The target is thiamine-phosphate synthase from Thermoprotei.

Target sequence: MMEDRRRVIEEVKRALKLLEEDPIFYKLIPEVRTNLVMCVEDAKSIEDVVGVPGRITHVFGKVVPVGEPAYGGSWHMARLLLAIRRYFPEIRAAMNLRYYEELVKLAKELGYVVSFFDRRKEPEEIKRVEGRTMEWAAGEIYKNAGGRTPQIAYDLGDWGKEPGIVVFGRSATEVVEIALRLAHEAARRGII

Starting minibinder sequence: MEIIKSLKSSPKGDNLYKILLLKDKGIYGIFIEDLSKKEKALITRSDKKIIESAFETIKRLFF

Modelled complex:
């Protein structure tokens, strides 16, 4: 248990280094900024999820993780990760990206499993209960995944809620590799 | 407003950077300027540890 927790932090640090070294990824960082999360195998709460306190921003075209990776370092992405694991326990990592419709189309073309949820359809009783949005979103992602483990989910947003993309994977490195493949192909095609 | 640290980089390629670590009324900030391109950025947080980490990361990436 203690060694696994250290391994997860080191995995996130390695994955962040890949993002920092990449010249294209900053274009996929949304206005709310990005977080990258990864949990231990038997994660039960936010305190079992490594994230980046202060999120991942960009400055002059460089990717800047604001805080150092830490357990409890994410709220929203960690809650989504824990919620999706109720349906797909093999998912251990997630990262949010800026929404581009053409990026979703590209992900489908490249053969990734793509799901979605639509915030405009979130029931008002769920919206009123703090913390229930991510459980609802995970259920929608499950419903729309067609019986397969999702690698990508998009969120169409709502008034005051930025649309987004989430990449899911078995590790922080896998999530980053998917995101970088998307970024580089999208840049090559002029999408970003 | 209190300036806690101020740094200028040596040029990396054609770019010269100036970075200030700031504190104002309990809020910490990093003000970053690309002097070559005349671009500015600001990162603010209330948590001193988070901002200090960001400052070291920015030094590493730009200096």
């Amino acid at each position: 248990m203690m060694e696994d927790r250290r391994r997860v932090i080191e995995e996130v640090k390695r994955a962040l280094k890949l993002l920092e070294e990449d010249p294209i990824f900053y274009k996929l960082i949304p206005e709310v900024r990005t977080n990258l999360v990864m949990c231990v195998e038997d994660a039960k709460s936010i305190e079992d999820v490594v994230g980046v306190p202060g999120r991942i921003t960009h400055v002059f075209g460089k990717v800047v993780p604001v805080g150092e990776p830490a357990y409890g370092g994410s709220w929203h992405m960690a809650r989504l990760l824990l919620a999706i694991r109720r349906y797909f326990p093999e998912i251990r990592a997630a990262m949010n990206l800026r929404y581009y419709e053409e990026l979703v189309k590209l992900a489908k073309e490249l053969g990734y499993v793509v799901s979605f949820f639509d915030r405009r359809k979130e029931p008002e009783e769920i919206k009123r209960v703090e913390g229930r949005t991510m459980e609802w979103a995970a259920g929608e992602i499950y419903k729309n995944a067609g019986g397969r483990t999702p690698q990508i989910a998009y969120d169409l947003g709502d008034w005051g809620k930025e649309p987004g993309i989430v990449v899911f994977g078995r590790s922080a490195t896998e999530v980053v590799e998917i995101a970088l493949r998307l970024a580089h192909e999208a840049a090559r095609r002029g999408i970003i | 407003m209190e300036i806690i640290k101020s740094l200028k980089s040596s040029p990396k390629g054609d770019n010269l950077y100036k970075i200030l670590l700031l504190k104002d009324k309990g809020i910490y900030g990093i003000f970053i300027e690309d002097l070559s391109k005349k671009e500015k950025a600001l990162i603010t947080r209330s948590d001193k540890k988070i901002i200090e980490s960001a400052f070291e990361t920015i030094k590493r990436l730009f200096f």

All structures and binding outcomes here are computed predictions, not measurements.

Problem: Would you expect the binder mutations E39Q and F62P to destabilise the starting complex?

Solution: Yes, the complex is predicted to be strongly destabilised, so the starting design remains the running best. Binder E39, on strand 4, originally rests against target F60, while binder F62, on the helix, covers target V59, F60 and K62. The mutated binder cannot be placed reliably. Proline removes the aromatic ring and tends to disrupt helices, making it a plausible cause, though E39Q may contribute.

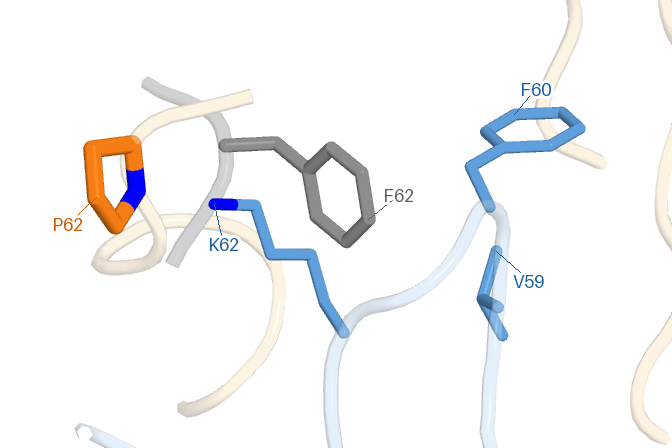
Binder mutation F62P beside target V59, F60 and K62, with the old side chain gray, the new one orange and target residues blue. The close-ups each come from a single predicted structure, whose polar contacts are dashed; the text follows the consensus of the predictions, so the two can differ.

Problem: Is D34N expected to increase the affinity of the binder for the target?

Solution: Yes, an increase is expected, and this design becomes the running best. Position 34, on strand 3, lies against target F60 with either side chain, so the contacts alone do not explain the gain. Asparagine keeps roughly the shape of aspartate without its charge, which may be easier to accommodate beside a nonpolar ring.

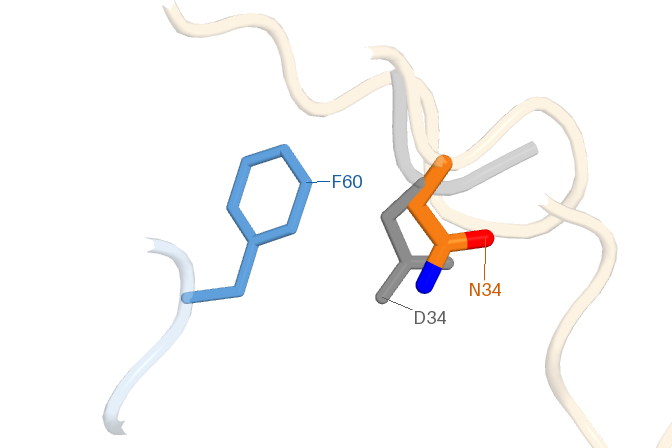
Binder mutation D34N beside target F60.

Problem: How would you characterise the impact of S36L and T57N on the bound state?

Solution: The modelled bound state is stabilised, and both mutations are carried forward. Binder T57, on the helix, only grazes target E20, V64 and P65, whereas N57 hydrogen-bonds to target E68 and the backbone of target P65. Nearby, binder S53 gains contact with target G67 and a hydrogen bond to the E68 backbone, although binder I50 loses its packing against target V66. Loop position 36 makes no lasting contact either way, so the new hydrogen bonds are the likelier explanation, though the mutations are not separated here.

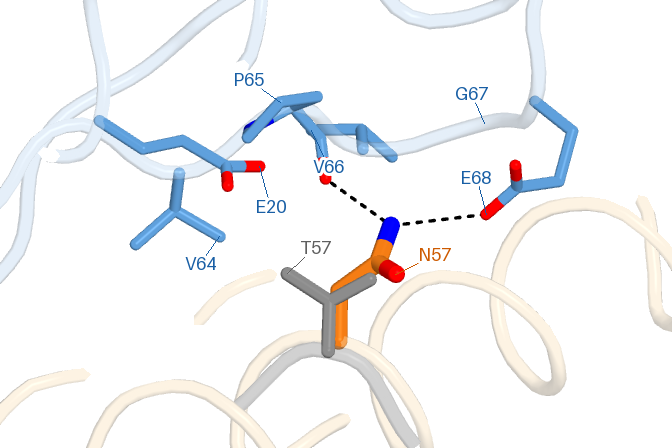
Binder mutation T57N with target E20 and the stretch from V64 to E68.

Problem: Is the combination of E33K, N34H, A54G and F62M a gain-of-affinity change?

Solution: No, predicted affinity falls sharply, and none is kept. In the running best, E33 and N34 on strand 3 brush target F60. On the helix, A54 sits against target V66 and shares a backbone hydrogen bond with it, while F62 covers target V59, F60 and K62. The new design has no dependable bound arrangement. Glycine may weaken the helix and methionine gives up a broad ring, but no single mutation can be blamed.

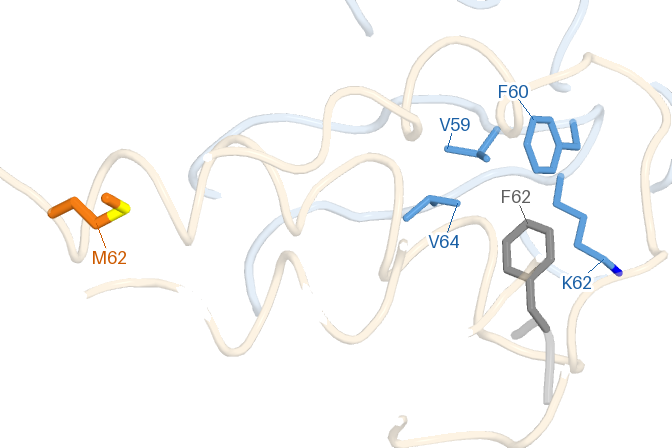
Binder mutation F62M, overlaid on the earlier pose, with target V59, F60, K62 and V64.

Problem: Would you expect N57L to loosen this binder's hold on the target?

Solution: Yes, the predicted hold loosens greatly, so N57 stays. Leucine lies against target V64 and P65 but cannot make asparagine's hydrogen bonds to target P65 and E68. Binder S53 also loses its contact with target G67 and its bond to the E68 backbone, and binder I32 parts from target V59. New packing, by binder I43 against target T57 and V66 and by binder I50 against target V66, does not compensate. This exposed target edge appears to need a hydrogen-bonding partner more than extra nonpolar surface.

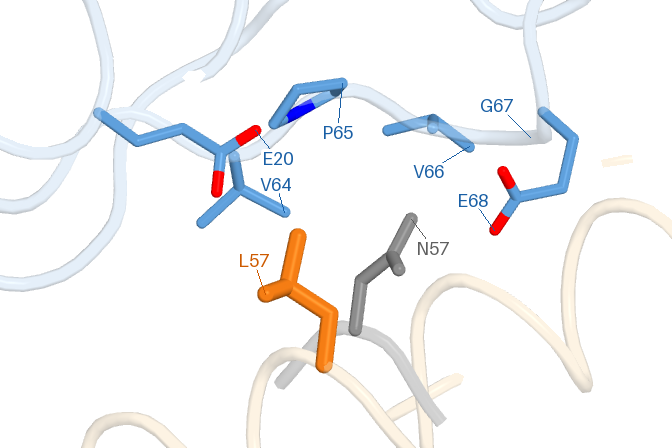
Binder mutation N57L with target E20 and the stretch from V64 to E68.

Problem: Would you expect I43N to destabilise the binder–target complex?

Solution: Yes, the complex is likely much less stable, and the mutation is dropped. Binder I43, on strand 4, only skims target T57 and V59, yet with asparagine no convincing placement emerges. Such light contacts hardly explain so large a loss. Isoleucine favors strands and may support the binder's own fold in a way that a polar amide cannot.

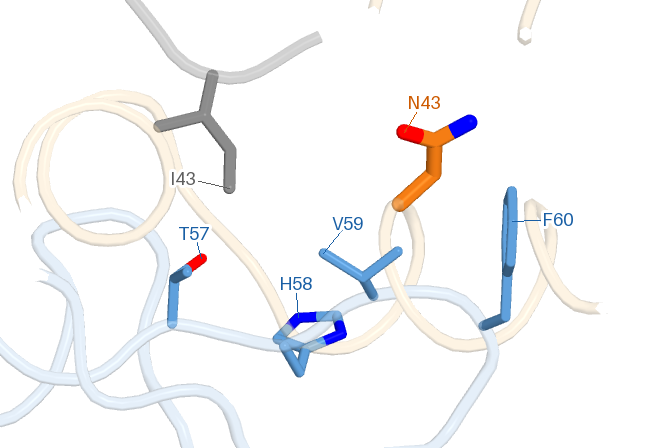
Binder mutation I43N, overlaid on the earlier pose, with target T57, H58, V59 and F60.

Problem: Are E33L, A41Q, S53P and F62L together expected to increase affinity?

Solution: No; a large decrease is expected, and the running best stands. Binder S53 hydrogen-bonds to the backbone of target V66 and to both the backbone and side chain of target E68, and proline forfeits these bonds. Binder L62 still meets target K62 but loses V59 and F60, and binder R45 comes away from target V66. On strand 4, Q41 keeps alanine's contact with target F60 and adds target V59 and a bond to the H58 backbone. Binder position 33 grazes target F60 as before. The losses along the helix plausibly outweigh the additions.

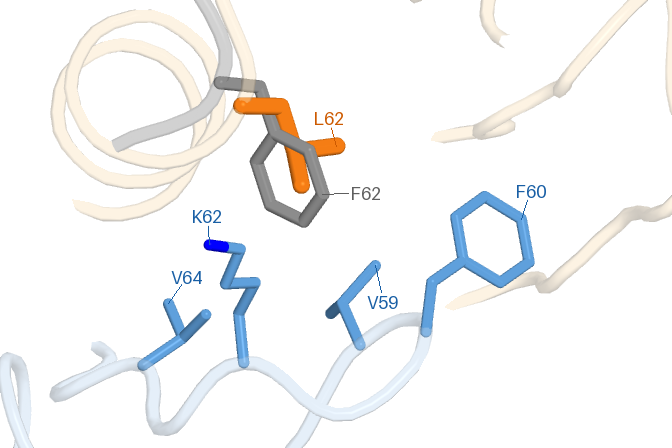
Binder mutation F62L with target V59, F60, K62 and V64.

Problem: How would you characterise the impact of S9T and I58V on the bound state?

Solution: The computed bound state is destabilised, so neither is retained. Loop position 9 has no persistent target contact in either design. Binder I58, on the helix, presses against target V64, which the shorter valine scarcely reaches. Binder A41 gains contact with target V59, but the looser fit at target V64 may matter more. An indirect effect of S9T remains possible.

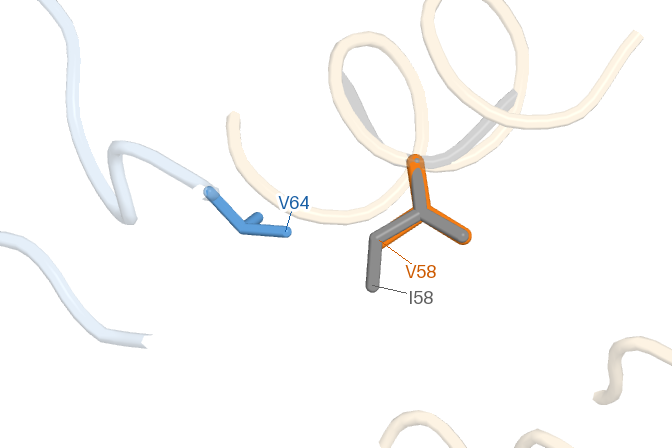
Binder mutation I58V beside target V64.

Problem: Do L21F, L22Y, T44V and R45N amount to a gain in affinity?

Solution: Yes, predicted affinity improves, and all four enter the running best. Positions 21 and 22 on strand 2, and 44 on strand 4, make no sustained target contact before or after. Binder R45 bonds to the backbone of target G54 and leans on target V66, whereas N45 merely brushes G54. Elsewhere, binder N34, A41 and I43 settle against target F60, V59 and T57, respectively. The sheet may therefore sit more snugly, although which mutation helps is unresolved.

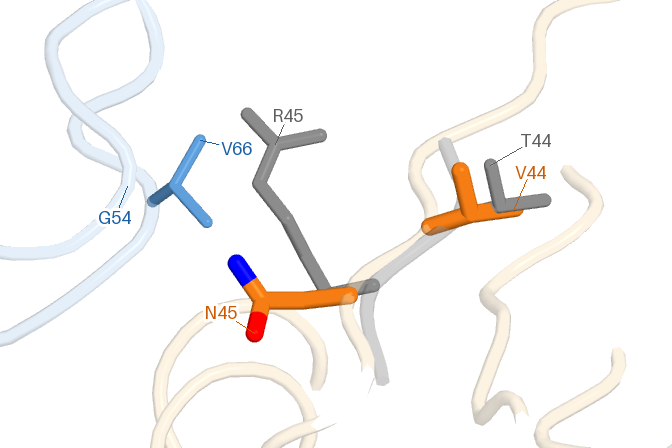
Binder mutations R45N and T44V with target G54 and V66.

Problem: Would you expect A54K and F62Y to loosen the binder's hold?

Solution: Yes, the modelled hold is far looser, and both are discarded. Binder A54 lies close enough to target V66 for their backbones to hydrogen-bond, probably leaving little room for lysine. Tyrosine adds a hydroxyl to the binder ring that meets target V59, F60 and K62, and may crowd that largely nonpolar contact. Without a trustworthy bound structure for this design, either explanation remains possible.

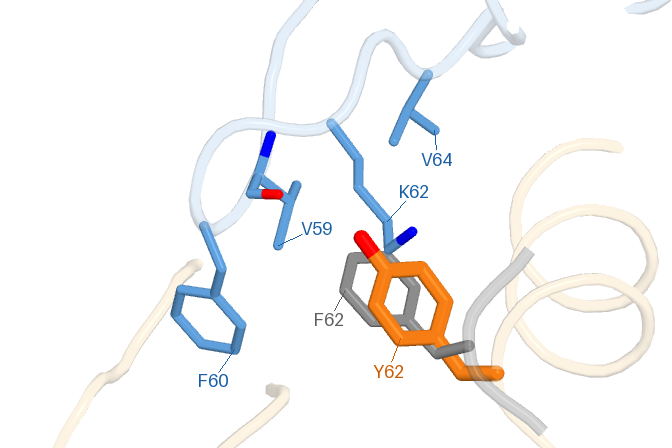
Binder mutation F62Y, overlaid on the earlier pose, with target V59, F60, K62 and V64.

Problem: Would you expect N34D, I50E, A54V and L61K to destabilise the complex?

Solution: Yes, severe destabilisation is predicted, leaving the running best unchanged. N34D reverses the earlier favorable mutation beside target F60. Along the helix, charged residues replace I50, which contacts target P53, and L61, which contacts target E20 and V64. Valine adds bulk where binder A54 meets target V66. Lysine could in principle pair with target E20, but no reliable binding geometry emerges, and any of these mutations could contribute to the loss.

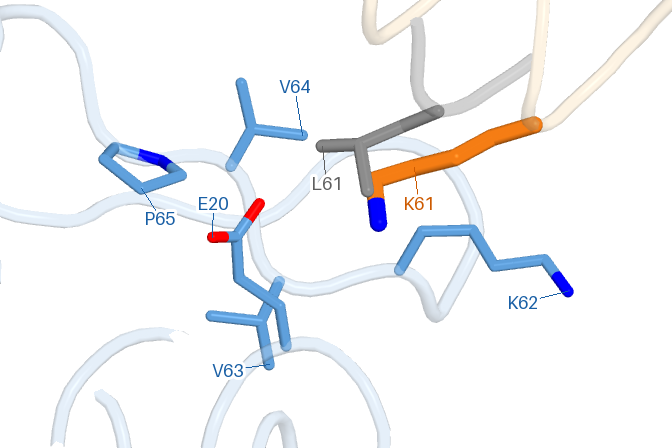
Binder mutation L61K with target E20 and the stretch from K62 to P65.

Problem: Is Y17M expected to increase the binder's affinity?

Solution: No; a decrease is expected, so Y17 stays. Both side chains reach from strand 2 to target F60, so the contact itself survives. Tyrosine's rigid aromatic ring may simply fit the target's ring better than flexible methionine does.

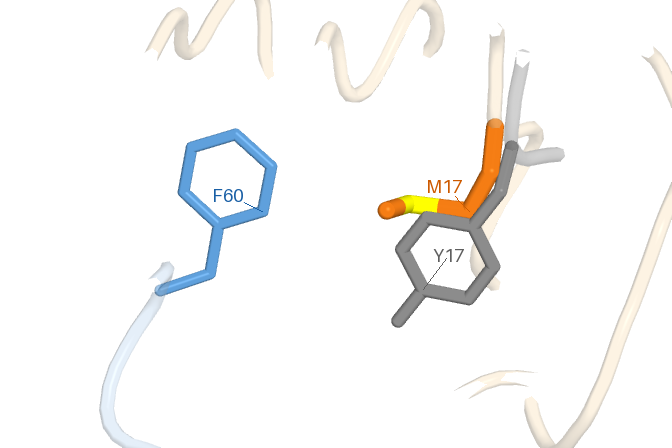
Binder mutation Y17M beside target F60.

Problem: What impact would E33N and E39K have on the bound state?

Solution: The bound state is predicted to be destabilised, and neither is adopted. Binder position 33 loses its faint contact with target F60, while position 39 still lies against that ring, so the contacts explain little. The mutations remove two negative charges and add a positive one, which might disturb the electrostatics of the binder's sheet or its approach to the target.

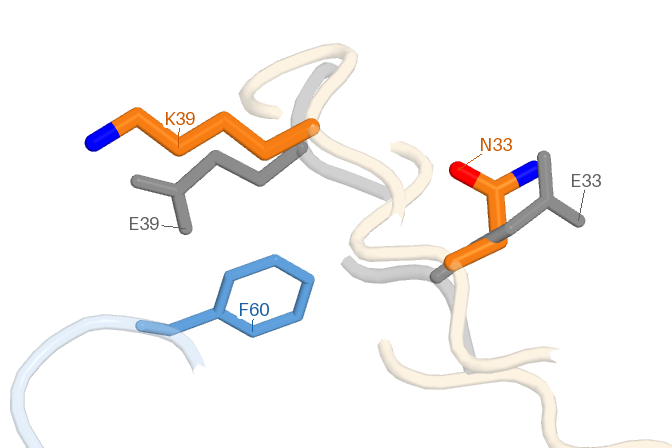
Binder mutations E39K and E33N beside target F60.

Problem: Is N45E with F62M a gain-of-affinity pairing?

Solution: No, it reduces predicted affinity, and the running best stands. Unlike N45, which only grazes target G54, binder E45 forms a salt bridge with target R33 and contacts target V66. However, binder M62 keeps target V59 and F60 while losing K62. Binder A41 also loses target V59, and binder S53 loses its bond to the target E68 backbone. A new salt bridge does not guarantee a net gain, though the separate effects of these mutations are unknown.

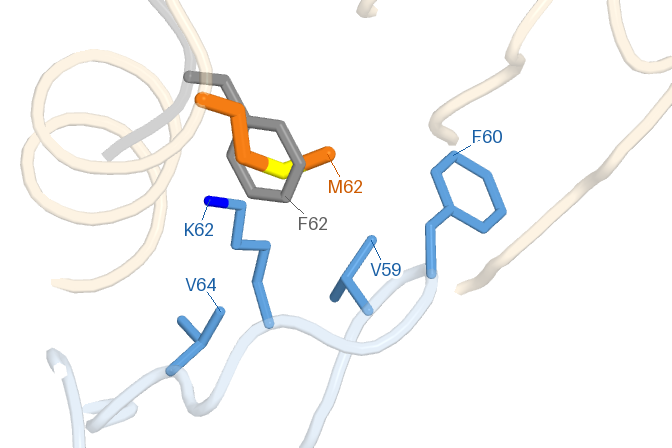
Binder mutation F62M with target V59, F60, K62 and V64.

Problem: Would you expect A41P and I50F to loosen this binder's hold on the target?

Solution: Yes, the computed hold weakens greatly, and neither is kept. Binder A41 nestles against target V59 and F60, and binder I50 against target P53, but the mutated design finds no credible placement. Proline lacks the backbone NH used in strand pairing and may distort strand 4, while phenylalanine may be too bulky beside target P53.

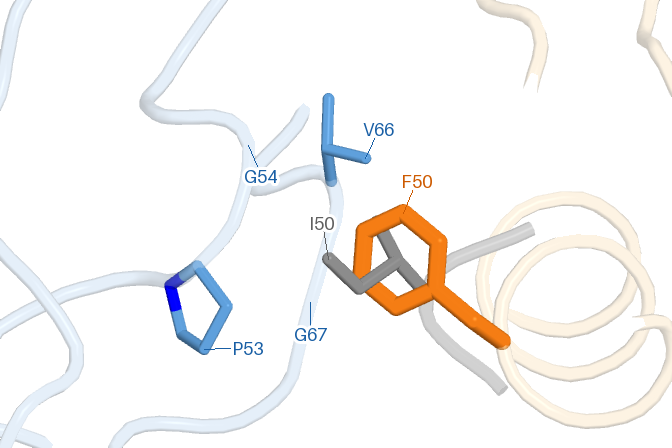
Binder mutation I50F with target P53, G54, V66 and G67.

The best design overall carries L21F, L22Y, D34N, S36L, T44V, R45N and T57N. It is predicted to bind far better than the start, with a confidently modelled interface.

Final sequence: MEIIKSLKSSPKGDNLYKILFYKDKGIYGIFIENLLKKEKALIVNSDKKIIESAFENIKRLFF

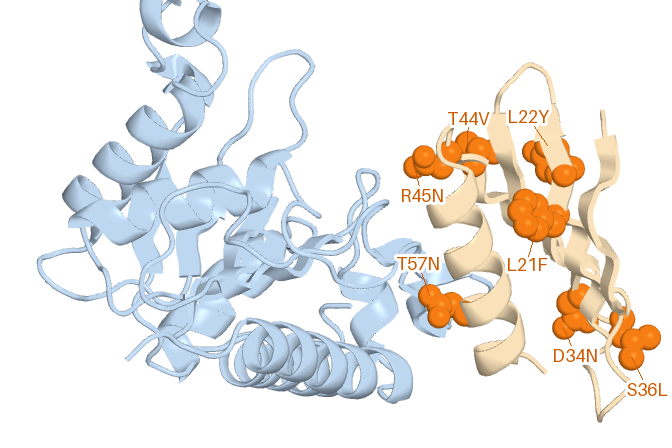
The final complex, with the target pale blue, the binder pale orange and side chains that differ from the start as orange spheres.

The predictions favor a binder that surrounds target F60 and its neighbor V59, using binder Y17, I32, N34, E39, A41 and F62. Tyrosine is preferred to methionine at 17, and neutral asparagine to aspartate at 34. Nearby, nonpolar I43 is strongly preferred to asparagine and ends up against target T57 and V66. Every design replacing binder F62 fares worse, although each also carries other mutations.

Along the target stretch from V64 to E68, the predictions favor hydrogen bonds from short polar side chains at binder S53 and N57 and from the backbone of a small A54, with the clearest evidence for N57. Nonpolar binder residues flank these, I50 facing target P53 and I58 and L61 facing target V64, while binder R60 forms a salt bridge with target E20. The predictions argue against trading these hydrogen bonds for hydrophobic contact. Less directly, from combined mutations, they also discourage proline in the contacting helix or strand, bulk at binder position 54, and charge at binder positions 50 and 61.